# Binding a hydrophobic patch on a DUF1580 protein

The surface covered by the binder was a largely hydrophobic patch, formed where a short helical stretch met neighboring strands and loops. It belonged to a DUF1580 domain-containing protein from Planctomycetia, and the binder was a helical miniprotein of 92 residues. All structures were computer models, and every binding outcome was predicted from them rather than measured.

Target sequence: MVANPSTPNRNDSEPDPLRLLTEDVIPLKDVPAELPNRVDVSSVWRWAMRGVGGIRLETVKVGGKKLTSRQAVTRFIRATSRN

Starting binder: DEEEEEEEEEAEEANSASTRNSILIYRTHFLATYIIRLLRYTTLSSESLRRIRRTKNWIRRQQRKYPKVFRANPELRRLIRTAFRLYRAKAQ

A model of the two together, with the target as the first chain:
Amino acid sequence: MVANPSTPNRNDSEPDPLRLLTEDVIPLKDVPAELPNRVDVSSVWRWAMRGVGGIRLETVKVGGKKLTSRQAVTRFIRATSRN
Amino acid sequence: DEEEEEEEEEAEEANSASTRNSILIYRTHFLATYIIRLLRYTTLSSESLRRIRRTKNWIRRQQRKYPKVFRANPELRRLIRTAFRLYRAKAQ
């Protein structure tokens, strides 16, 4: 009941839980270690909450934790670098 | 001191495994619930059914890899079983 999904959303800004939760999930606090540059965790939260250039880091909230994946981080970097 | 470092490494490994197991429980619970809702309450395209099938197969692999985690969680196992039954009914 906690995770009550509505109809599948075709909006690209909304994450697909079937993909995200079956990838290499990591909590948001671990994202800076995946990046070659120094990145504050607060920046990662901004990527998830507000995004960059209309592109948001995909996340899913599970059990009170906000999770992303290594693959989602790569998709985010690639998408924001092309803009 | 090497003995102290070894004990810290063992504690960190145990804590890391406990965290992984907890996250795995939450992930599979979310996925099973989400699959059940999709199968019961939405019209599903062939693509959506293929995505559900892939997710079902992923959950089965997790059950094989971490059997103690799922054995300790009978309500989660029941939820997963429900998701799989609904999938089989729709896929026929």

Binder helix 1 laid Y26, R27, F30, L31 and Y34 across the patch, while helix 2 contributed R51, T55 and W58. Each variant was built from, and compared with, the best design so far, called the reference.

## The paired helices and the strand edge

The first variant combined A17E, F30Y, T55V and R71E, which sharply weakened predicted affinity. Binder F30 had rested against target P17, L21, V60 and V62, and binder T55 against target L18, while A17 and R71 had no stable contacts. The variant could not be placed reliably on the target, and no single replacement could be blamed.

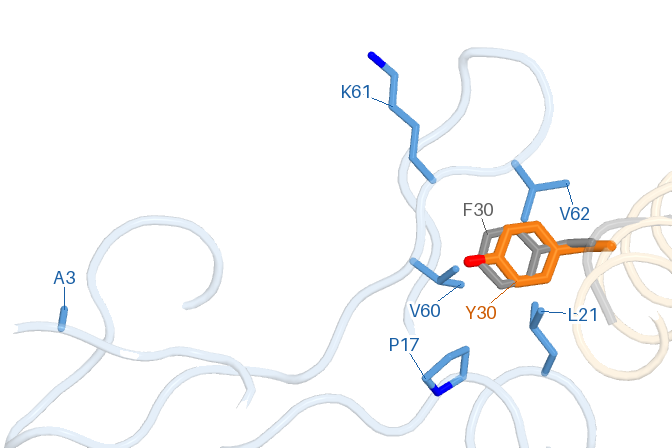
F30Y near target P17, L21, V60 and V62, with the old side chain gray, the new one orange and target residues blue. Each close-up shows one of several predicted models, with close polar atoms joined by dashes; some don't hold up in repeat predictions, and the text doesn't count them.

Together, F30Y, Y34E, T42S and T55A were likely to be very detrimental to binding. No dependable complex emerged. Binder Y34 had covered target P17 and L18, so glutamate may have put a charge on a nonpolar surface, although the other replacements could also have contributed.

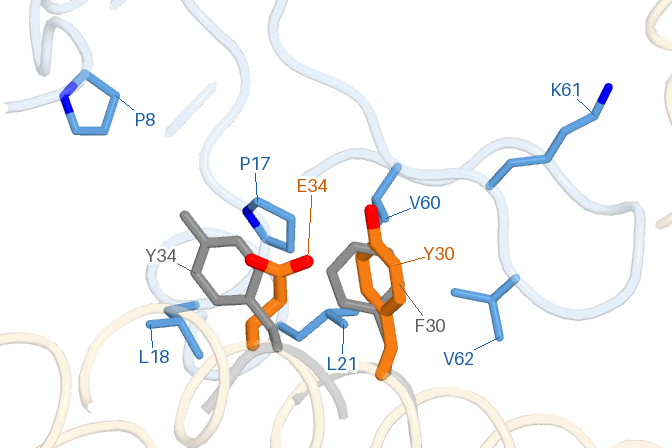
F30Y and Y34E near target P17, L18, L21, V60 and V62.

With E5D and I23L, the design was a stronger binder in the models and became the reference. Binder position 5 stayed clear of the target. On helix 1, I23 had only grazed target V25 and L67, whereas leucine settled against both. Leucine branches farther from the backbone and plausibly fitted these strand residues better, though it was not tested alone.

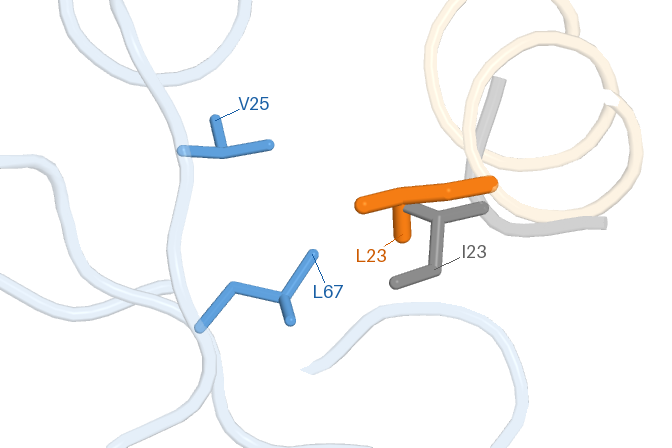
I23L beside target V25 and L67.

The combination of L23Q, F30Y, I35F and L38A greatly reduced predicted affinity, leaving the binding position uncertain. Glutamine made the new leucine contact polar. Binder I35 had leaned on target L18 and binder L38 had brushed it, so the packing there may also have suffered.

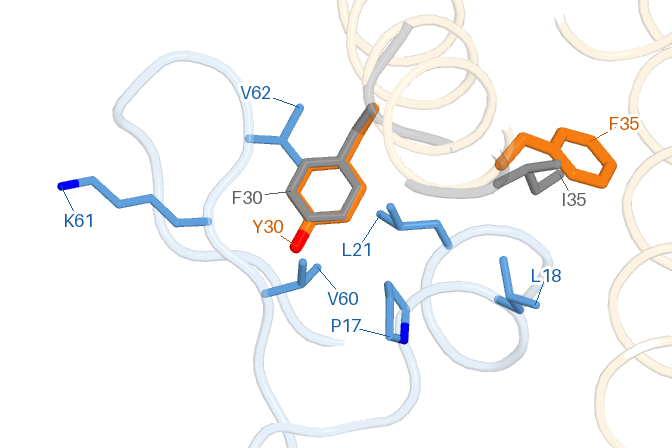
F30Y and I35F near target P17, L18, L21, V60 and V62.

## The center of the patch and its polar rim

F30A alone was expected to harm binding severely. The binder's ring had spanned target P17 and L21 in the helical stretch and V60 and V62 on a strand. A methyl group could hardly fill that space, which probably explained why no convincing complex formed.

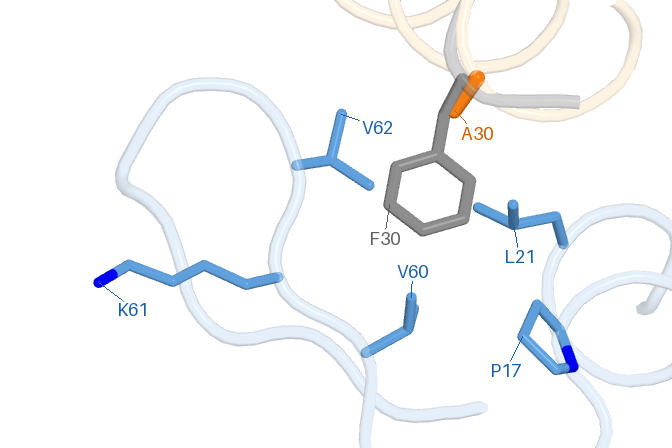
F30A facing target P17, L21, V60 and V62.

A variant with L23I, Y34W, L38I and T55L was modeled as a far weaker binder, with no reliable placement. It reversed the change at position 23 and reshaped three side chains around target L18. All four new residues were hydrophobic, suggesting that nonpolar character was insufficient without the appropriate shape.

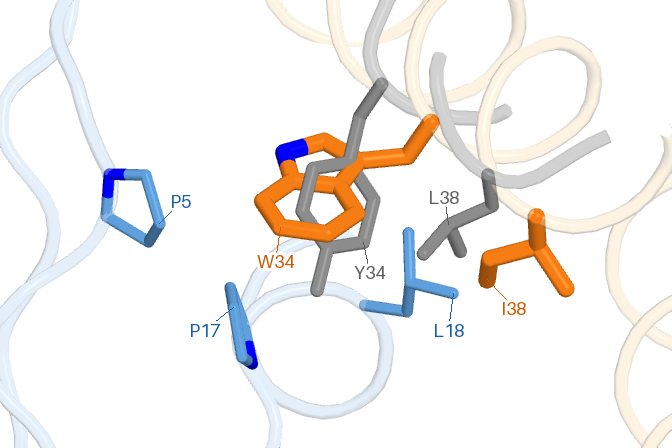
Y34W and L38I near target P5, P17 and L18.

R27K lowered predicted affinity steeply. Binder R27 had hydrogen-bonded to the backbone of target L21 and E23 while lying against L21 and V25. Lysine kept the charge but gave no trustworthy complex. The likely missing feature was arginine's flat guanidinium group, which can donate hydrogen bonds to several carbonyls at once.

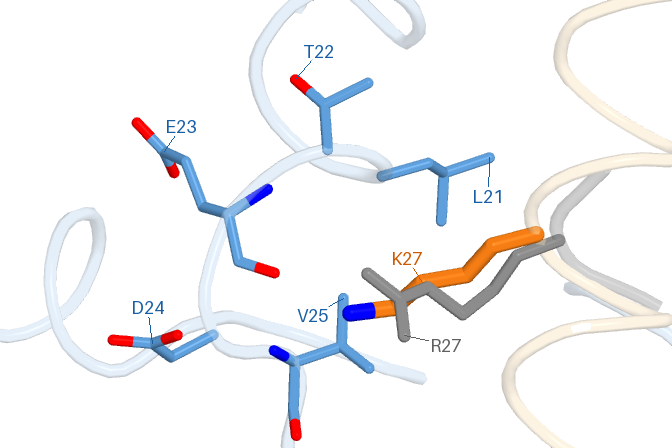
R27K near target L21, E23 and V25, with the variant laid onto the earlier design's pose.

The set F30A, L31F, Y34L and R51N was predicted to be highly detrimental, and its placement was unresolved. It altered binder L31's contact with target L18 and L21, shrank the side chain over P17 and L18, and removed binder R51's salt bridge to target D16. Since F30A had caused a large loss by itself, little could be learned about the others.

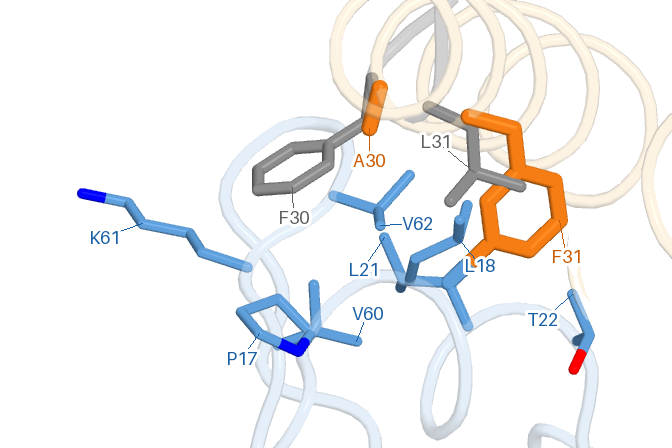
L31F and F30A near target P17, L18, L21, V60 and V62.

With I35L and R51A, the design was a much weaker binder by prediction and had no well-defined position. Alanine could not pair with target D16, a plausible cause, but the accompanying change beside target L18 prevented a firm conclusion.

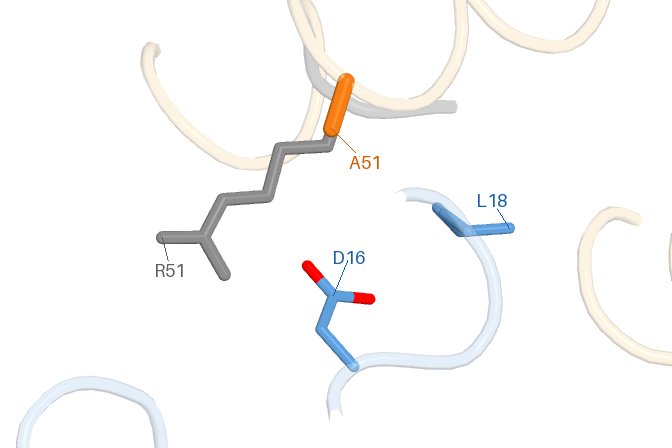
R51A near target D16 and L18.

## The central ring, helix 2 and outlying positions

F30Y alone improved predicted affinity and was carried into the reference. Tyrosine met the same target residues as phenylalanine, P17, L21, V60 and V62, while the binder shifted position. Keeping the ring presumably preserved the packing, but the contacts did not explain the gain. The earlier losses involving F30Y therefore seemed to depend on the surrounding sequence.

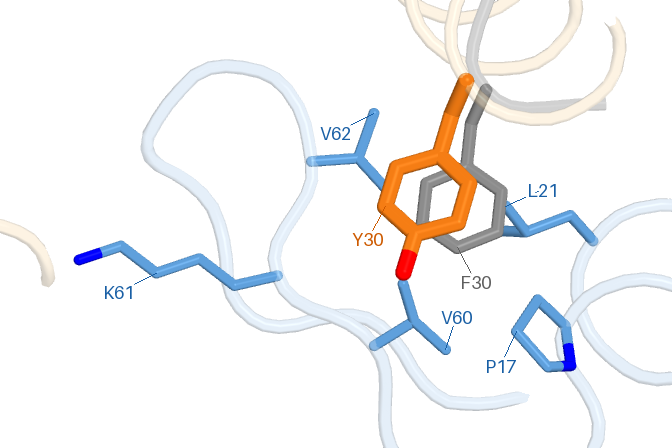
F30Y against target P17, L21, V60 and V62.

R71A was likely neutral for binding and was not kept. Neither side chain at this position on binder helix 3 engaged the target, so the charge appeared dispensable.

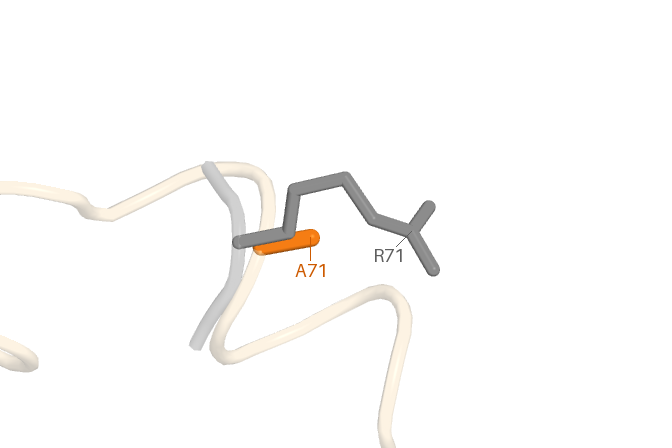
R71A, with no target residue close enough to be drawn.

The T55V variant was a weaker binder in the calculations. Valine on binder helix 2 retained threonine's contact with target L18 and also reached T22, so the contacts did not account for the loss. The two side chains are similar in shape, which suggested a role for threonine's hydroxyl.

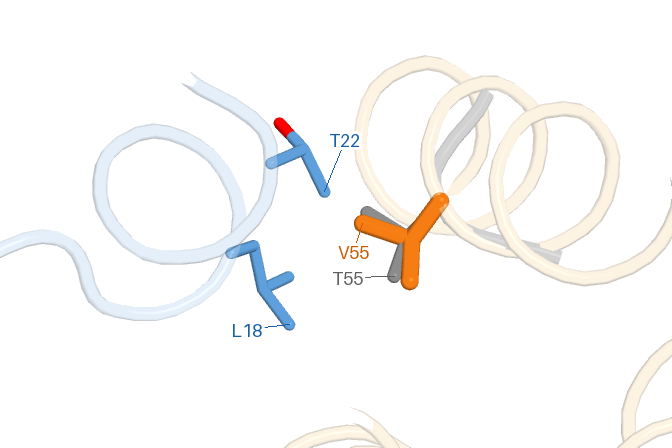
T55V beside target L18 and T22.

K90A left predicted affinity about the same, and the reference stood. The binder's placement changed, but this position on helix 4 had no lasting target contact with either residue.

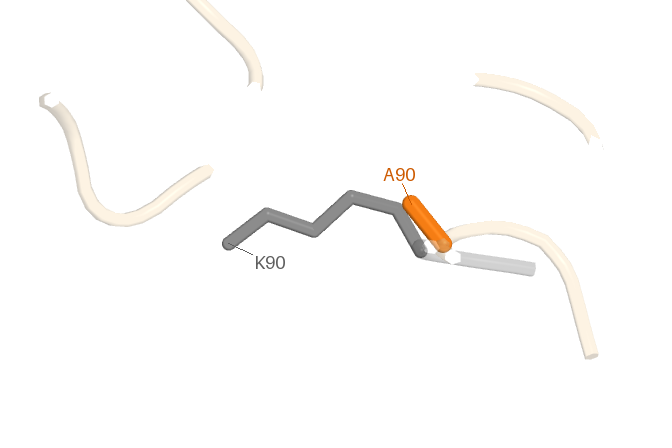
K90A, with the old binder laid onto the new pose and no target residue close enough to be drawn.

## The flanks of the interface and the binder's outer surface

Y26D, T43P, S48L and K65E were together expected to benefit binding, and all entered the reference. Binder Y26 had lain against target V62 and G63, whereas the shorter aspartate only skimmed V62. The new L48 on helix 2 lightly touched target L18, and binder positions 43 and 65 remained out of contact.

The binder also moved: its I35 lost contact with target L18, its L38 reached target P8, and its T55 gained a hydrogen bond to the backbone of L18. This reseating may have outweighed the lost aromatic contact, but no single replacement could be credited.

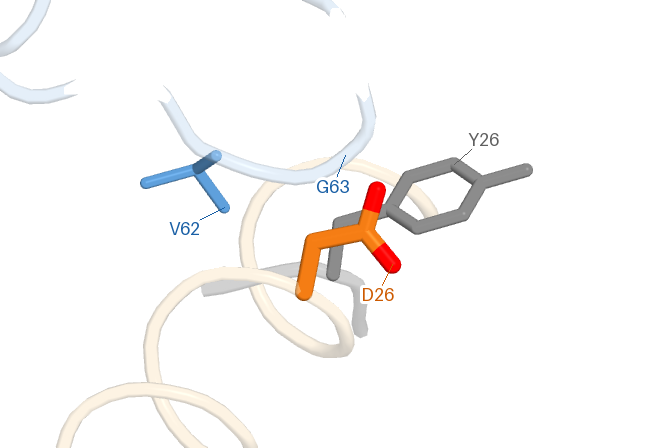
Y26D near target V62 and G63.

The I52H variant was computed to be a far weaker binder and could not be positioned with confidence. Binder I52 had made only marginal contact with target L18. A polar ring may have fitted poorly beside that leucine or disturbed the packing of the binder's own helices.

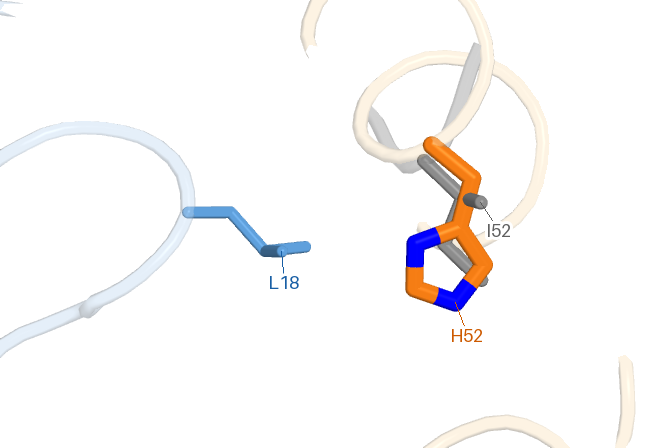
I52H near target L18, with the variant laid onto the earlier design's pose.

E4D with N57R left predicted affinity essentially unchanged and was not adopted. Neither binder position engaged the target before or after, although binder L38 lost its contact with target P8.

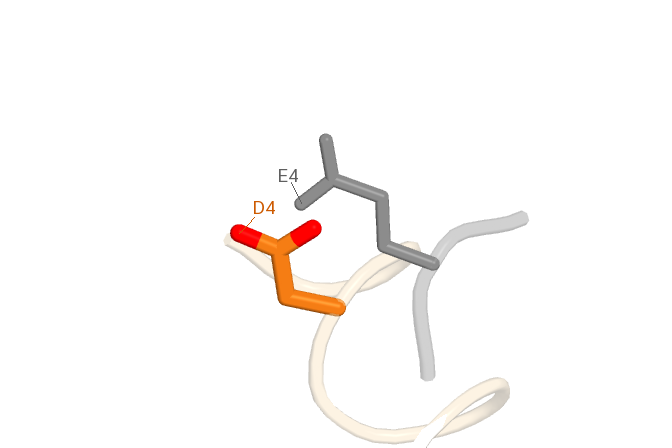
E4D, with no target residue close enough to be drawn.

E75R was predicted to be neutral and was also set aside. This charge reversal on binder helix 4 made no contact with the target. Binder L38 again parted from target P8 at no evident cost.

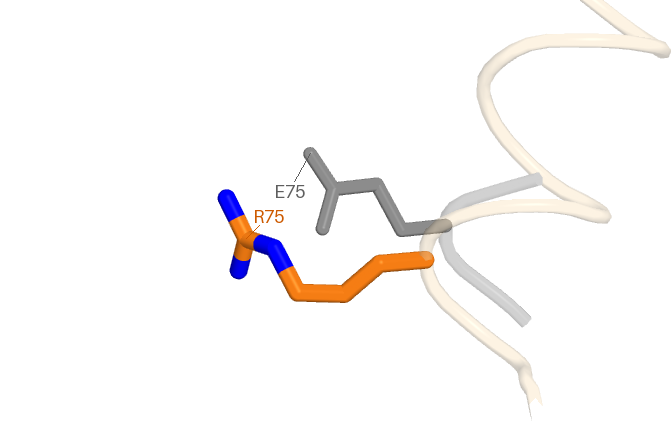
E75R, with no target residue close enough to be drawn.

With T19R and Q62K, the design was about as effective a binder as the reference in the models, and the reference was retained. The added charges on binder helices 1 and 2 found no target partner. Once more the L38 contact with target P8 disappeared, suggesting that it contributed little.

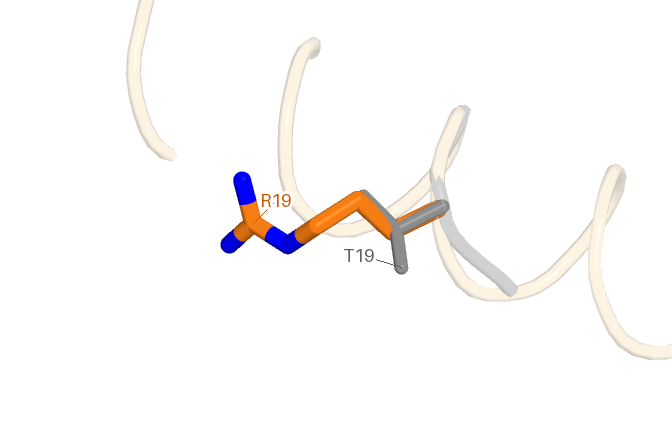
T19R, with no target residue close enough to be drawn.

## The complete interface

The best design carried E5D, I23L, Y26D, F30Y, T43P, S48L and K65E. It was predicted to bind far better than the starting design, and its interface was modeled with confidence.

Final binder: DEEEDEEEEEAEEANSASTRNSLLIDRTHYLATYIIRLLRYTPLSSELLRRIRRTKNWIRRQQREYPKVFRANPELRRLIRTAFRLYRAKAQ

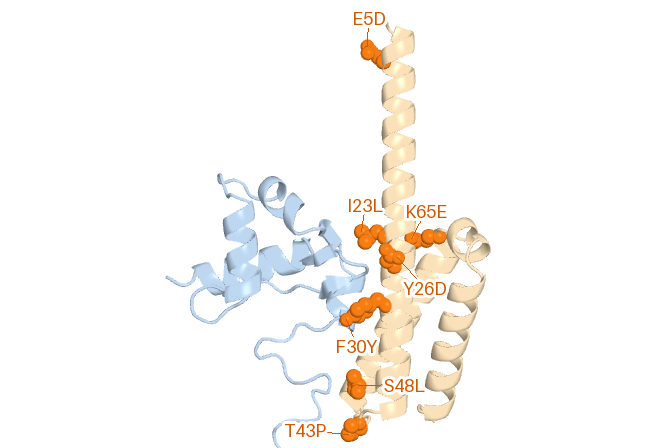
The whole final complex, with the target pale blue, the binder pale orange and side chains that differ from the start as orange spheres.

The predictions favored an aromatic ring at binder position 30, preferably tyrosine, over target P17, L21, V60 and V62. Around it, binder L23 covered target V25 and L67, while binder L31 and Y34 covered the patch around target L18. Binder L38 and T42 reached target P8 at the periphery.

The favored polar contacts were mostly to the target's backbone: binder R27 to L21 and E23, binder T55 to L18, and binder W58 to T22. Binder R51 added a salt bridge to target D16. Of these, only R27 and T55 were tested individually, and W58 was never varied.

The models argued against alanine at binder position 30, lysine at 27, valine at 55 and histidine at 52, and replacing several core contacts at once fared consistently badly. Charge changes at outlying positions such as 71, 75 and 90 mattered little. Overall, the predictions favored closely fitted nonpolar side chains bordered by well-placed hydrogen-bond donors.